# Substitutions in a minibinder against an IPT/TIG domain-containing protein

Target, an IPT/TIG domain-containing protein (possibly a single domain of it): MVTIIFSPVYAPHWQPLESVTVKGHKLIINGEQFDFSPLLPGYELSLEAIGSPLFADKAVMSVDGILTVTLLMPYDEATATDAIRFPEPVMVTTDGPVDIPTDHPAQPPEIPTIEGDHGLLEEQENFH

Starting design, a 69-residue minibinder: RLRRFDITARGDPEPAAEFALAWIAERGHDPAAFEVAVADRDGRTTFYVFVEVDGRLVPRRTRVEPPPR

The predicted pose of the binder on its target:
Amino acid sequence: MVTIIFSPVYAPHWQPLESVTVKGHKLIINGEQFDFSPLLPGYELSLEAIGSPLFADKAVMSVDGILTVTLLMPYDEATATDAIRFPEPVMVTTDGPVDIPTDHPAQPPEIPTIEGDHGLLEEQENFH
Amino acid sequence: RLRRFDITARGDPEPAAEFALAWIAERGHDPAAFEVAVADRDGRTTFYVFVEVDGRLVPRRTRVEPPPR
Repeated sequence: MVTIIFSPVYAPHWQPLESVTVKGHKLIINGEQFDFSPLLPGYELSLEAIGSPLFADKAVMSVDGILTVTLLMPYDEATATDAIRFPEPVMVTTDGPVDIPTDHPAQPPEIPTIEGDHGLLEEQENFH
Repeated sequence: RLRRFDITARGDPEPAAEFALAWIAERGHDPAAFEVAVADRDGRTTFYVFVEVDGRLVPRRTRVEPPPR
């Protein structure tokens, strides 16, 4: 089981959080894979060790095997609603795509929303 | 100079260093360029580097530091 905390930030110059898919303890975020399955119960992986600007806090594997991550969610002023500015944590119990907070009901996109950031952890300006 | 990888662990720190090896390699980085710092809940930190043994990288403990005061 994975708990996802969304950490919104006003950052119109940053790549938005476009997709999150969960498969067990593996996350695919904006097309980049992060496999936390080797993280043992009771272990924490520091934000710096994760090495990706997609995360806003450490990753925690609870003693009960619940993975908690905090994902950075950049937004721009034109779409900033309460759903985006104050997102609730999402508990993911089944594999598959995760709904990212938005002020509109999900609809089939006719407009491509995937803008290629190549997903390397280092060399990004908001990398830490 | 080595890059730092920080992780916290309950119990034996070596499995955390093995996790770090797999994580670094999965990200496409060279594990030989990293030092892993494994902190326990008391703040004691065990450090590892990765060395080649029989064609495989393995963690090698280098030092233990006590918790900060």

The site lay mainly between the target's Glu32 and Ser52, with Val63 alongside. It comprised two strand segments (Glu32 to Asp35 and Gly42 to Leu45), the loop between them, and a helical stretch at Ala49 and Ile50 with its flanking loops. Every structure and binding outcome here was computed, and none was measured. The starting design could not be placed on the target with confidence.

## Step 1: R27F

The R27F variant was predicted to bind less avidly than the starting design. It exchanged a positive charge on the binder's first helix for an aromatic ring. Neither version had a reliable pose, so contacts could not explain the difference, and Arg27 stayed.

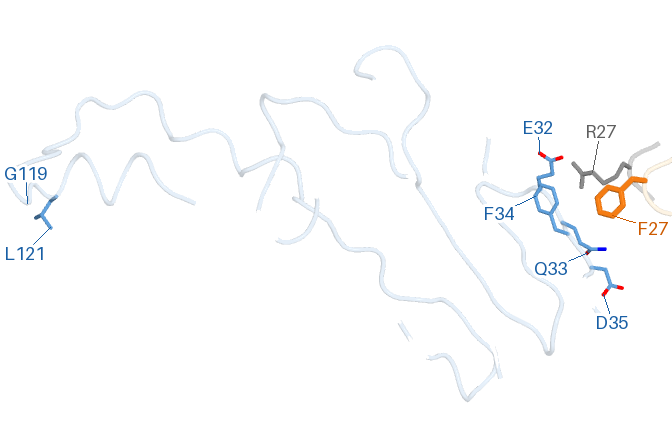
R27F near the target's Glu32, Gln33, Phe34 and Asp35, with the old side chain gray, the new one orange and target residues blue. Dashes in these pictures mark polar contacts in a single prediction; the text counts only contacts that most of the models share.

## Step 2: E26Q/D42R

As for E26Q/D42R, the binder ended up binding better in the prediction. A credible pose emerged, in which Gln26 on the first helix hydrogen-bonded to the backbone of the target's Asp35, while Arg42, in a binder loop, made no lasting contact. Both substitutions removed negative charge, which may have suited this acidic target, but neither was tested alone. The pair was carried forward as the working design.

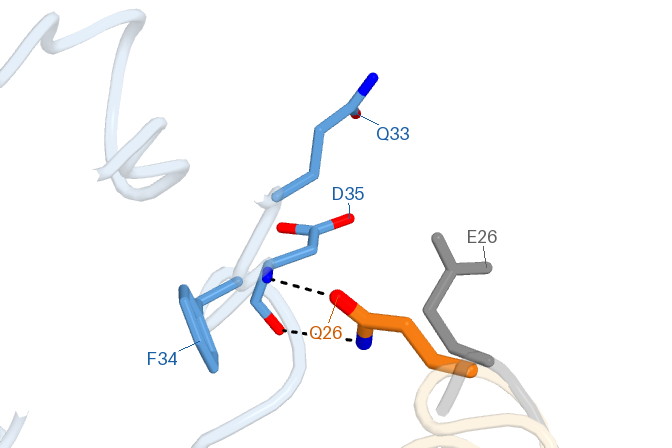
E26Q beside the target's Gln33, Phe34 and Asp35.

## Step 3: D6Q

D6Q binding outlook: likely neutral. On the binder's first strand, Asp6 hydrogen-bonded through its backbone to the target's Ser46. Gln6 kept those bonds and added side-chain contact with the same serine. The position seemed to work mainly through its backbone, and Asp6 was retained.

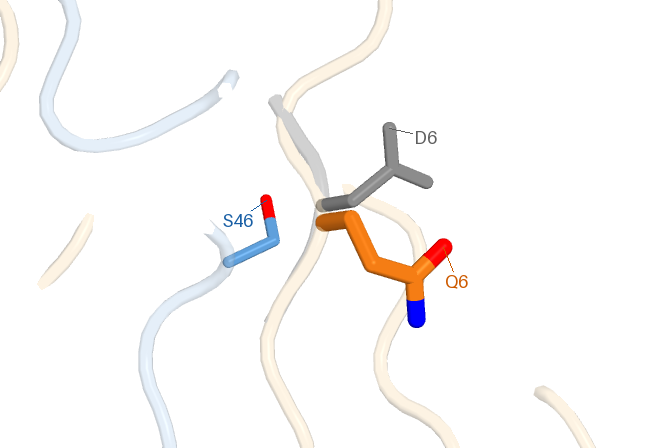
D6Q next to the target's Ser46.

## Step 4: F5W/D12T

The F5W/D12T variant was expected to bind less avidly than the working design. The binder's Phe5, on the first strand, had rested against the target's Leu45 and Ala49, and its loop residue Asp12 had made a backbone hydrogen bond to the target's Tyr43. The variant had no dependable pose. The larger indole may have fitted poorly, or threonine may have reshaped the loop, and both substitutions were dropped.

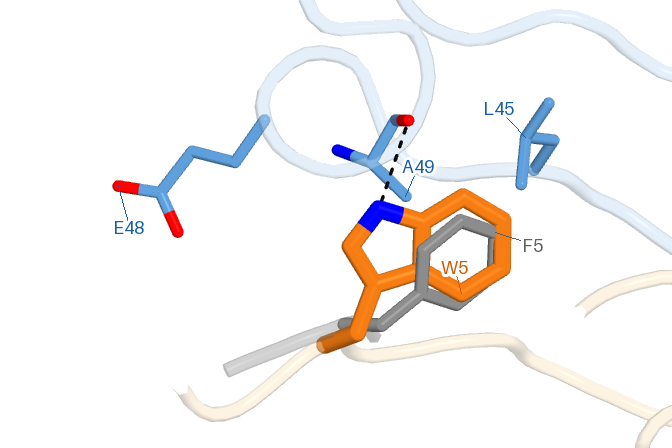
F5W with the target's Leu45, Glu48 and Ala49.

## Step 5: H29G

With H29G, the modelled binder ended up binding better. Neither histidine nor glycine held a steady contact with the target, so the interface offered no explanation. The position lay in the loop after the binder's first helix, where glycine's freedom of backbone angles may have eased the turn. Gly29 joined the working design.

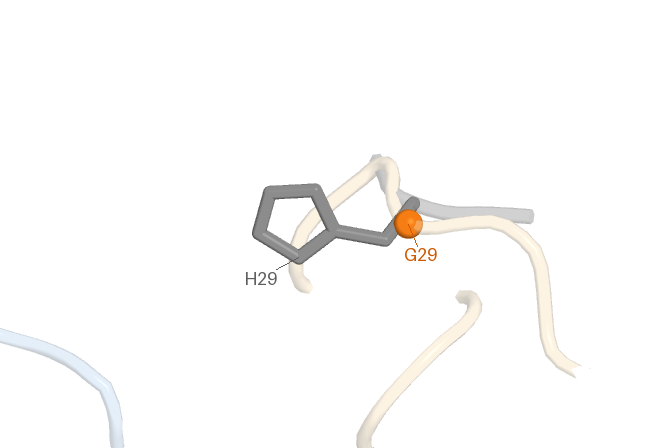
H29G, with no target residue close enough to be drawn.

## Step 6: R10M/W23V

R10M/W23V binding outlook: likely strongly negative. The binder's Arg10, in the loop after the first strand, had lain against the target's Gly42 and Val63. Its Trp23, on the first helix, had contacted the target's Phe34, Phe36, Leu45 and Ile50 and hydrogen-bonded to the backbone of Ala49 and Ile50. The variant could no longer be placed reliably and was set aside. Valine has neither the reach nor the side-chain donor of tryptophan, though the loss could not be assigned to one substitution.

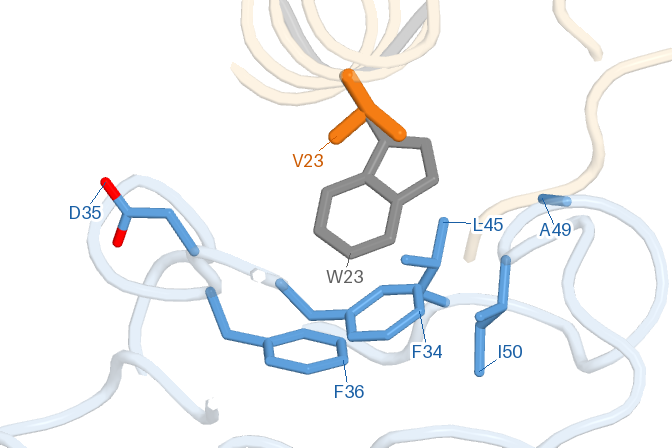
W23V, laid onto the earlier design's pose, among the target's Phe34, Phe36, Leu45, Ala49 and Ile50.

## Step 7: W23N

The W23N variant was predicted to bind far less avidly than the working design. Changing the binder's Trp23 alone was enough to lose the pose. Asparagine can donate a hydrogen bond, but it is short and polar, and presumably could not cover the target's hydrophobic cluster of Phe34, Phe36, Leu45 and Ile50. Trp23 was kept.

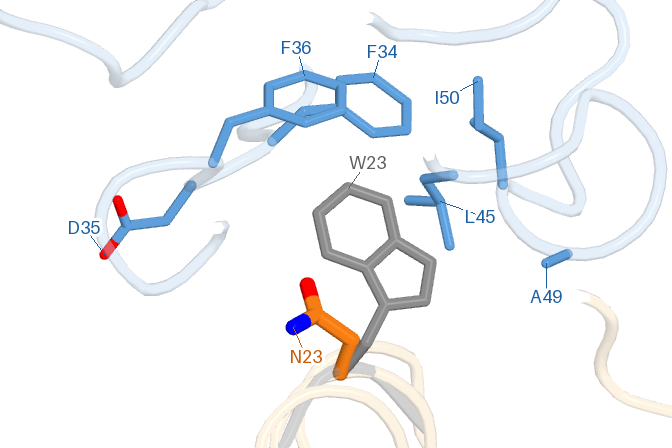
W23N, laid onto the earlier design's pose, facing the target's Phe34, Phe36, Leu45, Ala49 and Ile50.

## Step 8: F5L

As for F5L, computed binding came out worse. The binder's Leu5 still touched the target's Ala49 but no longer reached Leu45, and the backbone hydrogen bond from the binder's Gly11 to the target's Tyr43 disappeared. The branched side chain may have seated the strand differently, with effects reaching the next loop. Phe5 stayed.

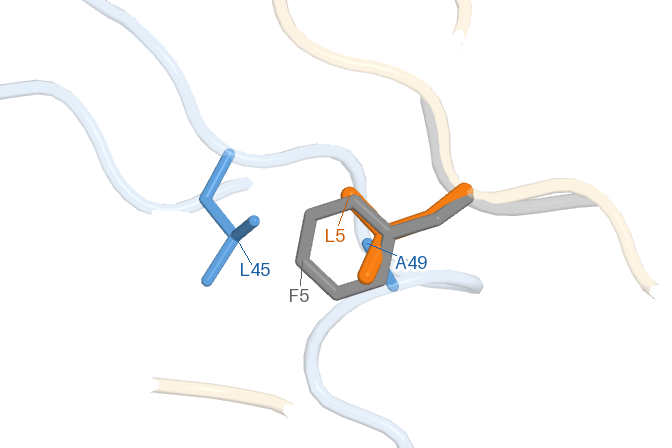
F5L beside the target's Leu45 and Ala49.

## Step 9: I7L/G11P

I7L/G11P binding outlook: likely much poorer. The binder's Ile7 had pressed against the target's Leu45 from the first strand, and its Gly11 had supplied the backbone bond to Tyr43. No trustworthy pose remained. Proline restricts the backbone and lacks an amide hydrogen, while leucine favors strands less than isoleucine does. Either could have mattered, and neither was adopted.

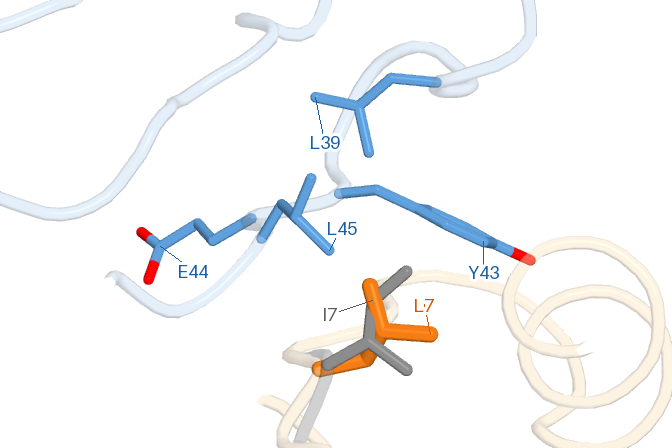
I7L near the target's Leu39, Tyr43, Glu44 and Leu45.

## Step 10: A16P

The A16P variant was expected to bind less avidly than the working design. Like alanine, Pro16 on the first helix touched the target's Tyr43, but other contacts shifted. The binder's Ile7 lost the target's Leu45, and its Gly11 lost the bond to Tyr43. Its Arg10 left the target's Val63 to lie against Glu44, forming a salt bridge there but also approaching the like charge of Lys58. Proline probably disturbed the helix and nearby loop by more than the salt bridge could repay, and Ala16 remained.

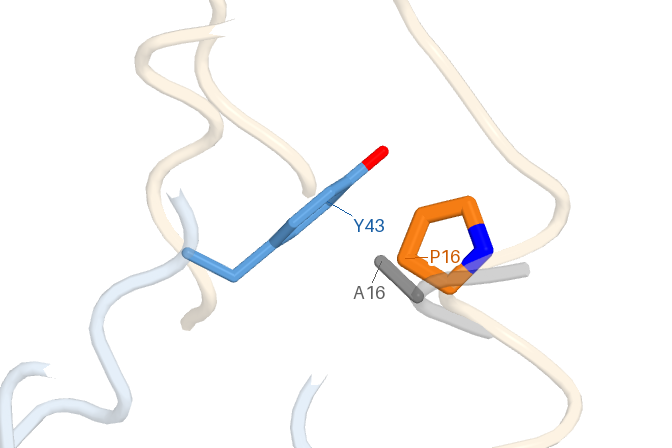
A16P against the target's Tyr43.

## Step 11: F5K

With F5K, the binder ended up binding worse in the model. Lys5 gave up the target's Leu45, kept contact with Ala49 and added a hydrogen bond to that residue's backbone. The binder's Arg27 also gained a bond to the backbone of the target's Gln33. These gains may not have offset the cost of putting a charge against a nonpolar patch, and lysine was not kept.

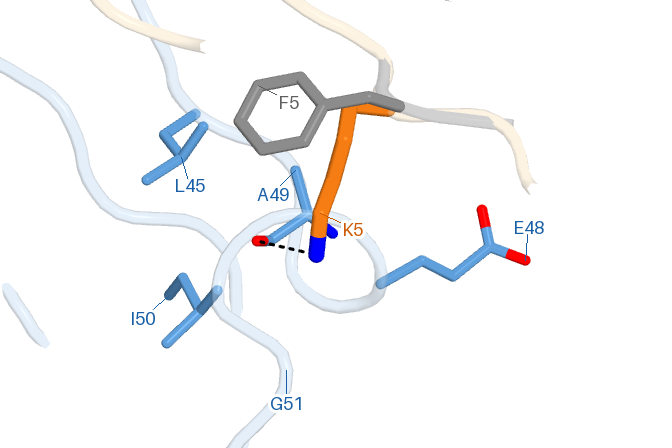
F5K with the target's Leu45, Glu48, Ala49, Ile50 and Gly51.

## Step 12: F19W

F19W binding outlook: likely strongly negative. From the first helix, the binder's Phe19 had nestled against the target's Pro38, Leu39 and Leu45. With tryptophan there, the pose became uncertain. Both residues are aromatic, which suggested that the space suited one ring and was too tight or differently shaped for two. Phe19 was retained.

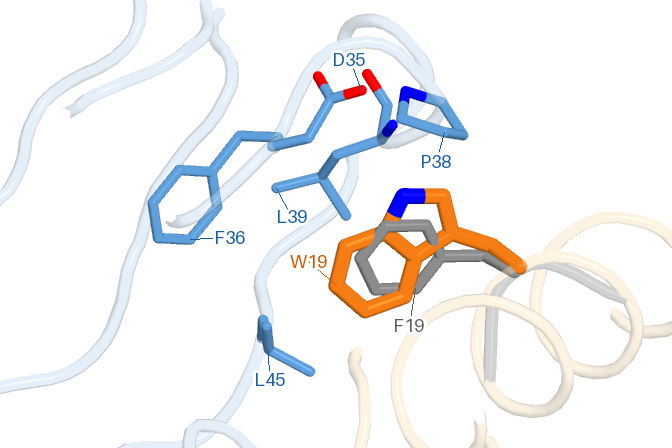
F19W, laid onto the earlier design's pose, near the target's Phe36, Pro38, Leu39 and Leu45.

## Step 13: F5W/A9F

The F5W/A9F variant was predicted to bind far less avidly than the working design. It enlarged two binder residues: Phe5, which had met the target's Leu45 and Ala49, and the loop residue Ala9, which had met Tyr43. No reliable pose was found, and the pair was discarded. Crowding was plausible at either position, but F5W was never tested alone.

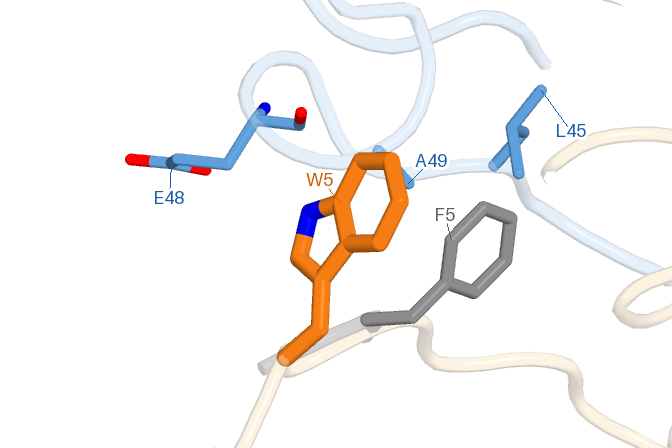
F5W alongside the target's Leu45, Glu48 and Ala49.

## Step 14: A9L/R10M

As for A9L/R10M, predicted binding fell sharply. The binder's Ala9 and Arg10 had together covered the target's Gly42, Tyr43 and Val63, and the variant had no convincing pose. Leucine may have been too bulky beside the tyrosine, or the arginine's charge and reach may have been missed. The two effects could not be separated, and both original residues stayed.

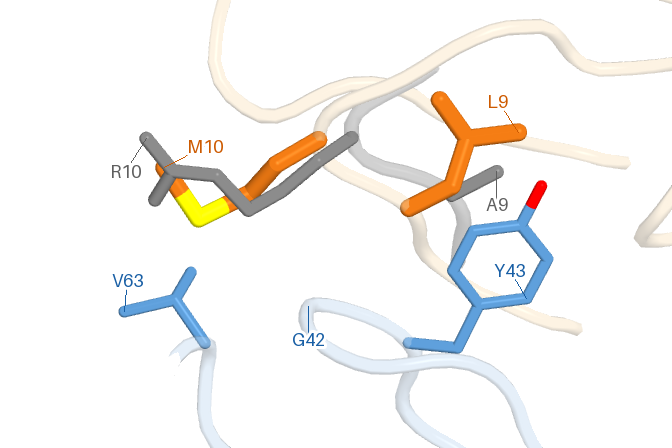
A9L and R10M near the target's Gly42, Tyr43 and Val63.

## Step 15: F5M

F5M binding outlook: likely neutral. The binder's Met5 touched the target's Ala49 and lost Leu45, just as leucine and lysine had. Losing Leu45 therefore could not by itself explain their poorer outcomes. A flexible, uncharged side chain may simply have fitted more easily. With no clear gain, the working design kept Phe5.

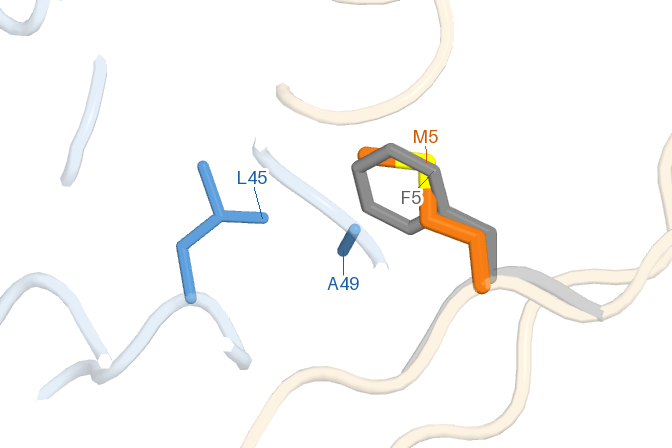
F5M next to the target's Leu45 and Ala49.

## Step 16: E14R

The E14R variant was predicted to bind far more avidly than the working design. Position 14, early in the binder's first helix, made no lasting target contact as either residue. Elsewhere, the binder's Ile7 gained contact with the target's Tyr43 and its Arg27 hydrogen-bonded to the backbone of Gly51, while its Gly11 and Asp12 lost their backbone bonds to Tyr43. These exchanges did not obviously account for so large a gain. The charge reversal may have improved long-range attraction to the acidic target. Arg14 was carried forward.

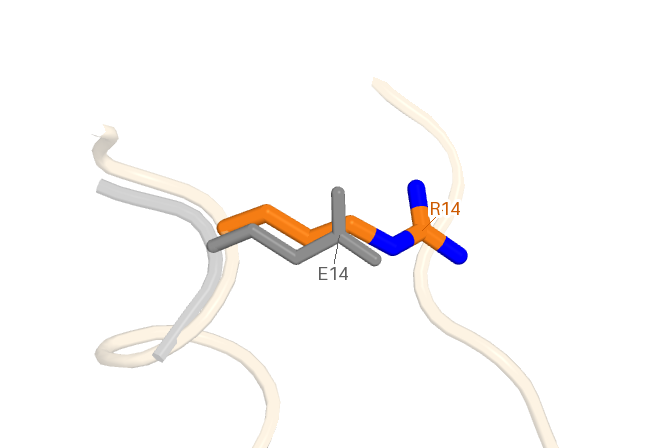
E14R, with no target residue near enough to be drawn.

## The resulting design

The best design carried E14R/E26Q/H29G/D42R. It had a confidently modelled interface and was predicted to bind far better than the starting design.

Final sequence: RLRRFDITARGDPRPAAEFALAWIAQRGGDPAAFEVAVADRRGRTTFYVFVEVDGRLVPRRTRVEPPPR

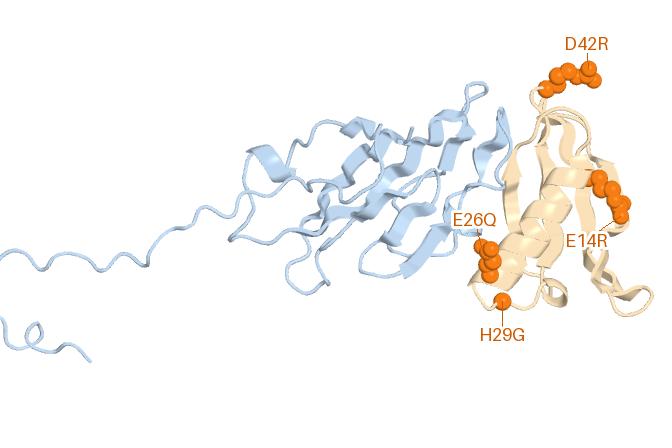
The whole final complex, with the target pale blue, the binder pale orange and side chains that differ from the start as orange spheres.

## What this target wants from a binder

The predictions favored a strand paired with the target's own, beside a helix covering its hydrophobic patch. The binder's Asp6 and Thr8 made backbone hydrogen bonds to the target's Ser46 and Glu44, respectively, and position 6 tolerated glutamine. Around them, the binder's Phe5 met Leu45 and Ala49, Ile7 met Tyr43 and Leu45, and Arg10 met Gly42 and Val63. Position 5 did best with phenylalanine or methionine, and worse with leucine or lysine.

On the helix, the models favored tryptophan at 23, spanning the target's Phe34, Phe36, Leu45 and Ile50 while bonding to its backbone, and phenylalanine at 19, against Pro38, Leu39 and Leu45. The binder's Arg27 formed a salt bridge with the target's Glu32, lay against Phe34 and bonded to the backbone of Gly51. Small alanines at binder positions 9 and 16 sat against the target's Tyr43.

The predictions argued against shrinking the binder's Trp23, enlarging Phe19, or placing proline at 16 or phenylalanine at 27. Tryptophan at 5, leucine at 7, bulk at 9, methionine at 10, proline at 11 and threonine at 12 fared poorly only in pairs, so their individual effects remained uncertain. Outside the contact surface, the predictions favored glycine at 29 and a less negative binder, most clearly through arginine at 14.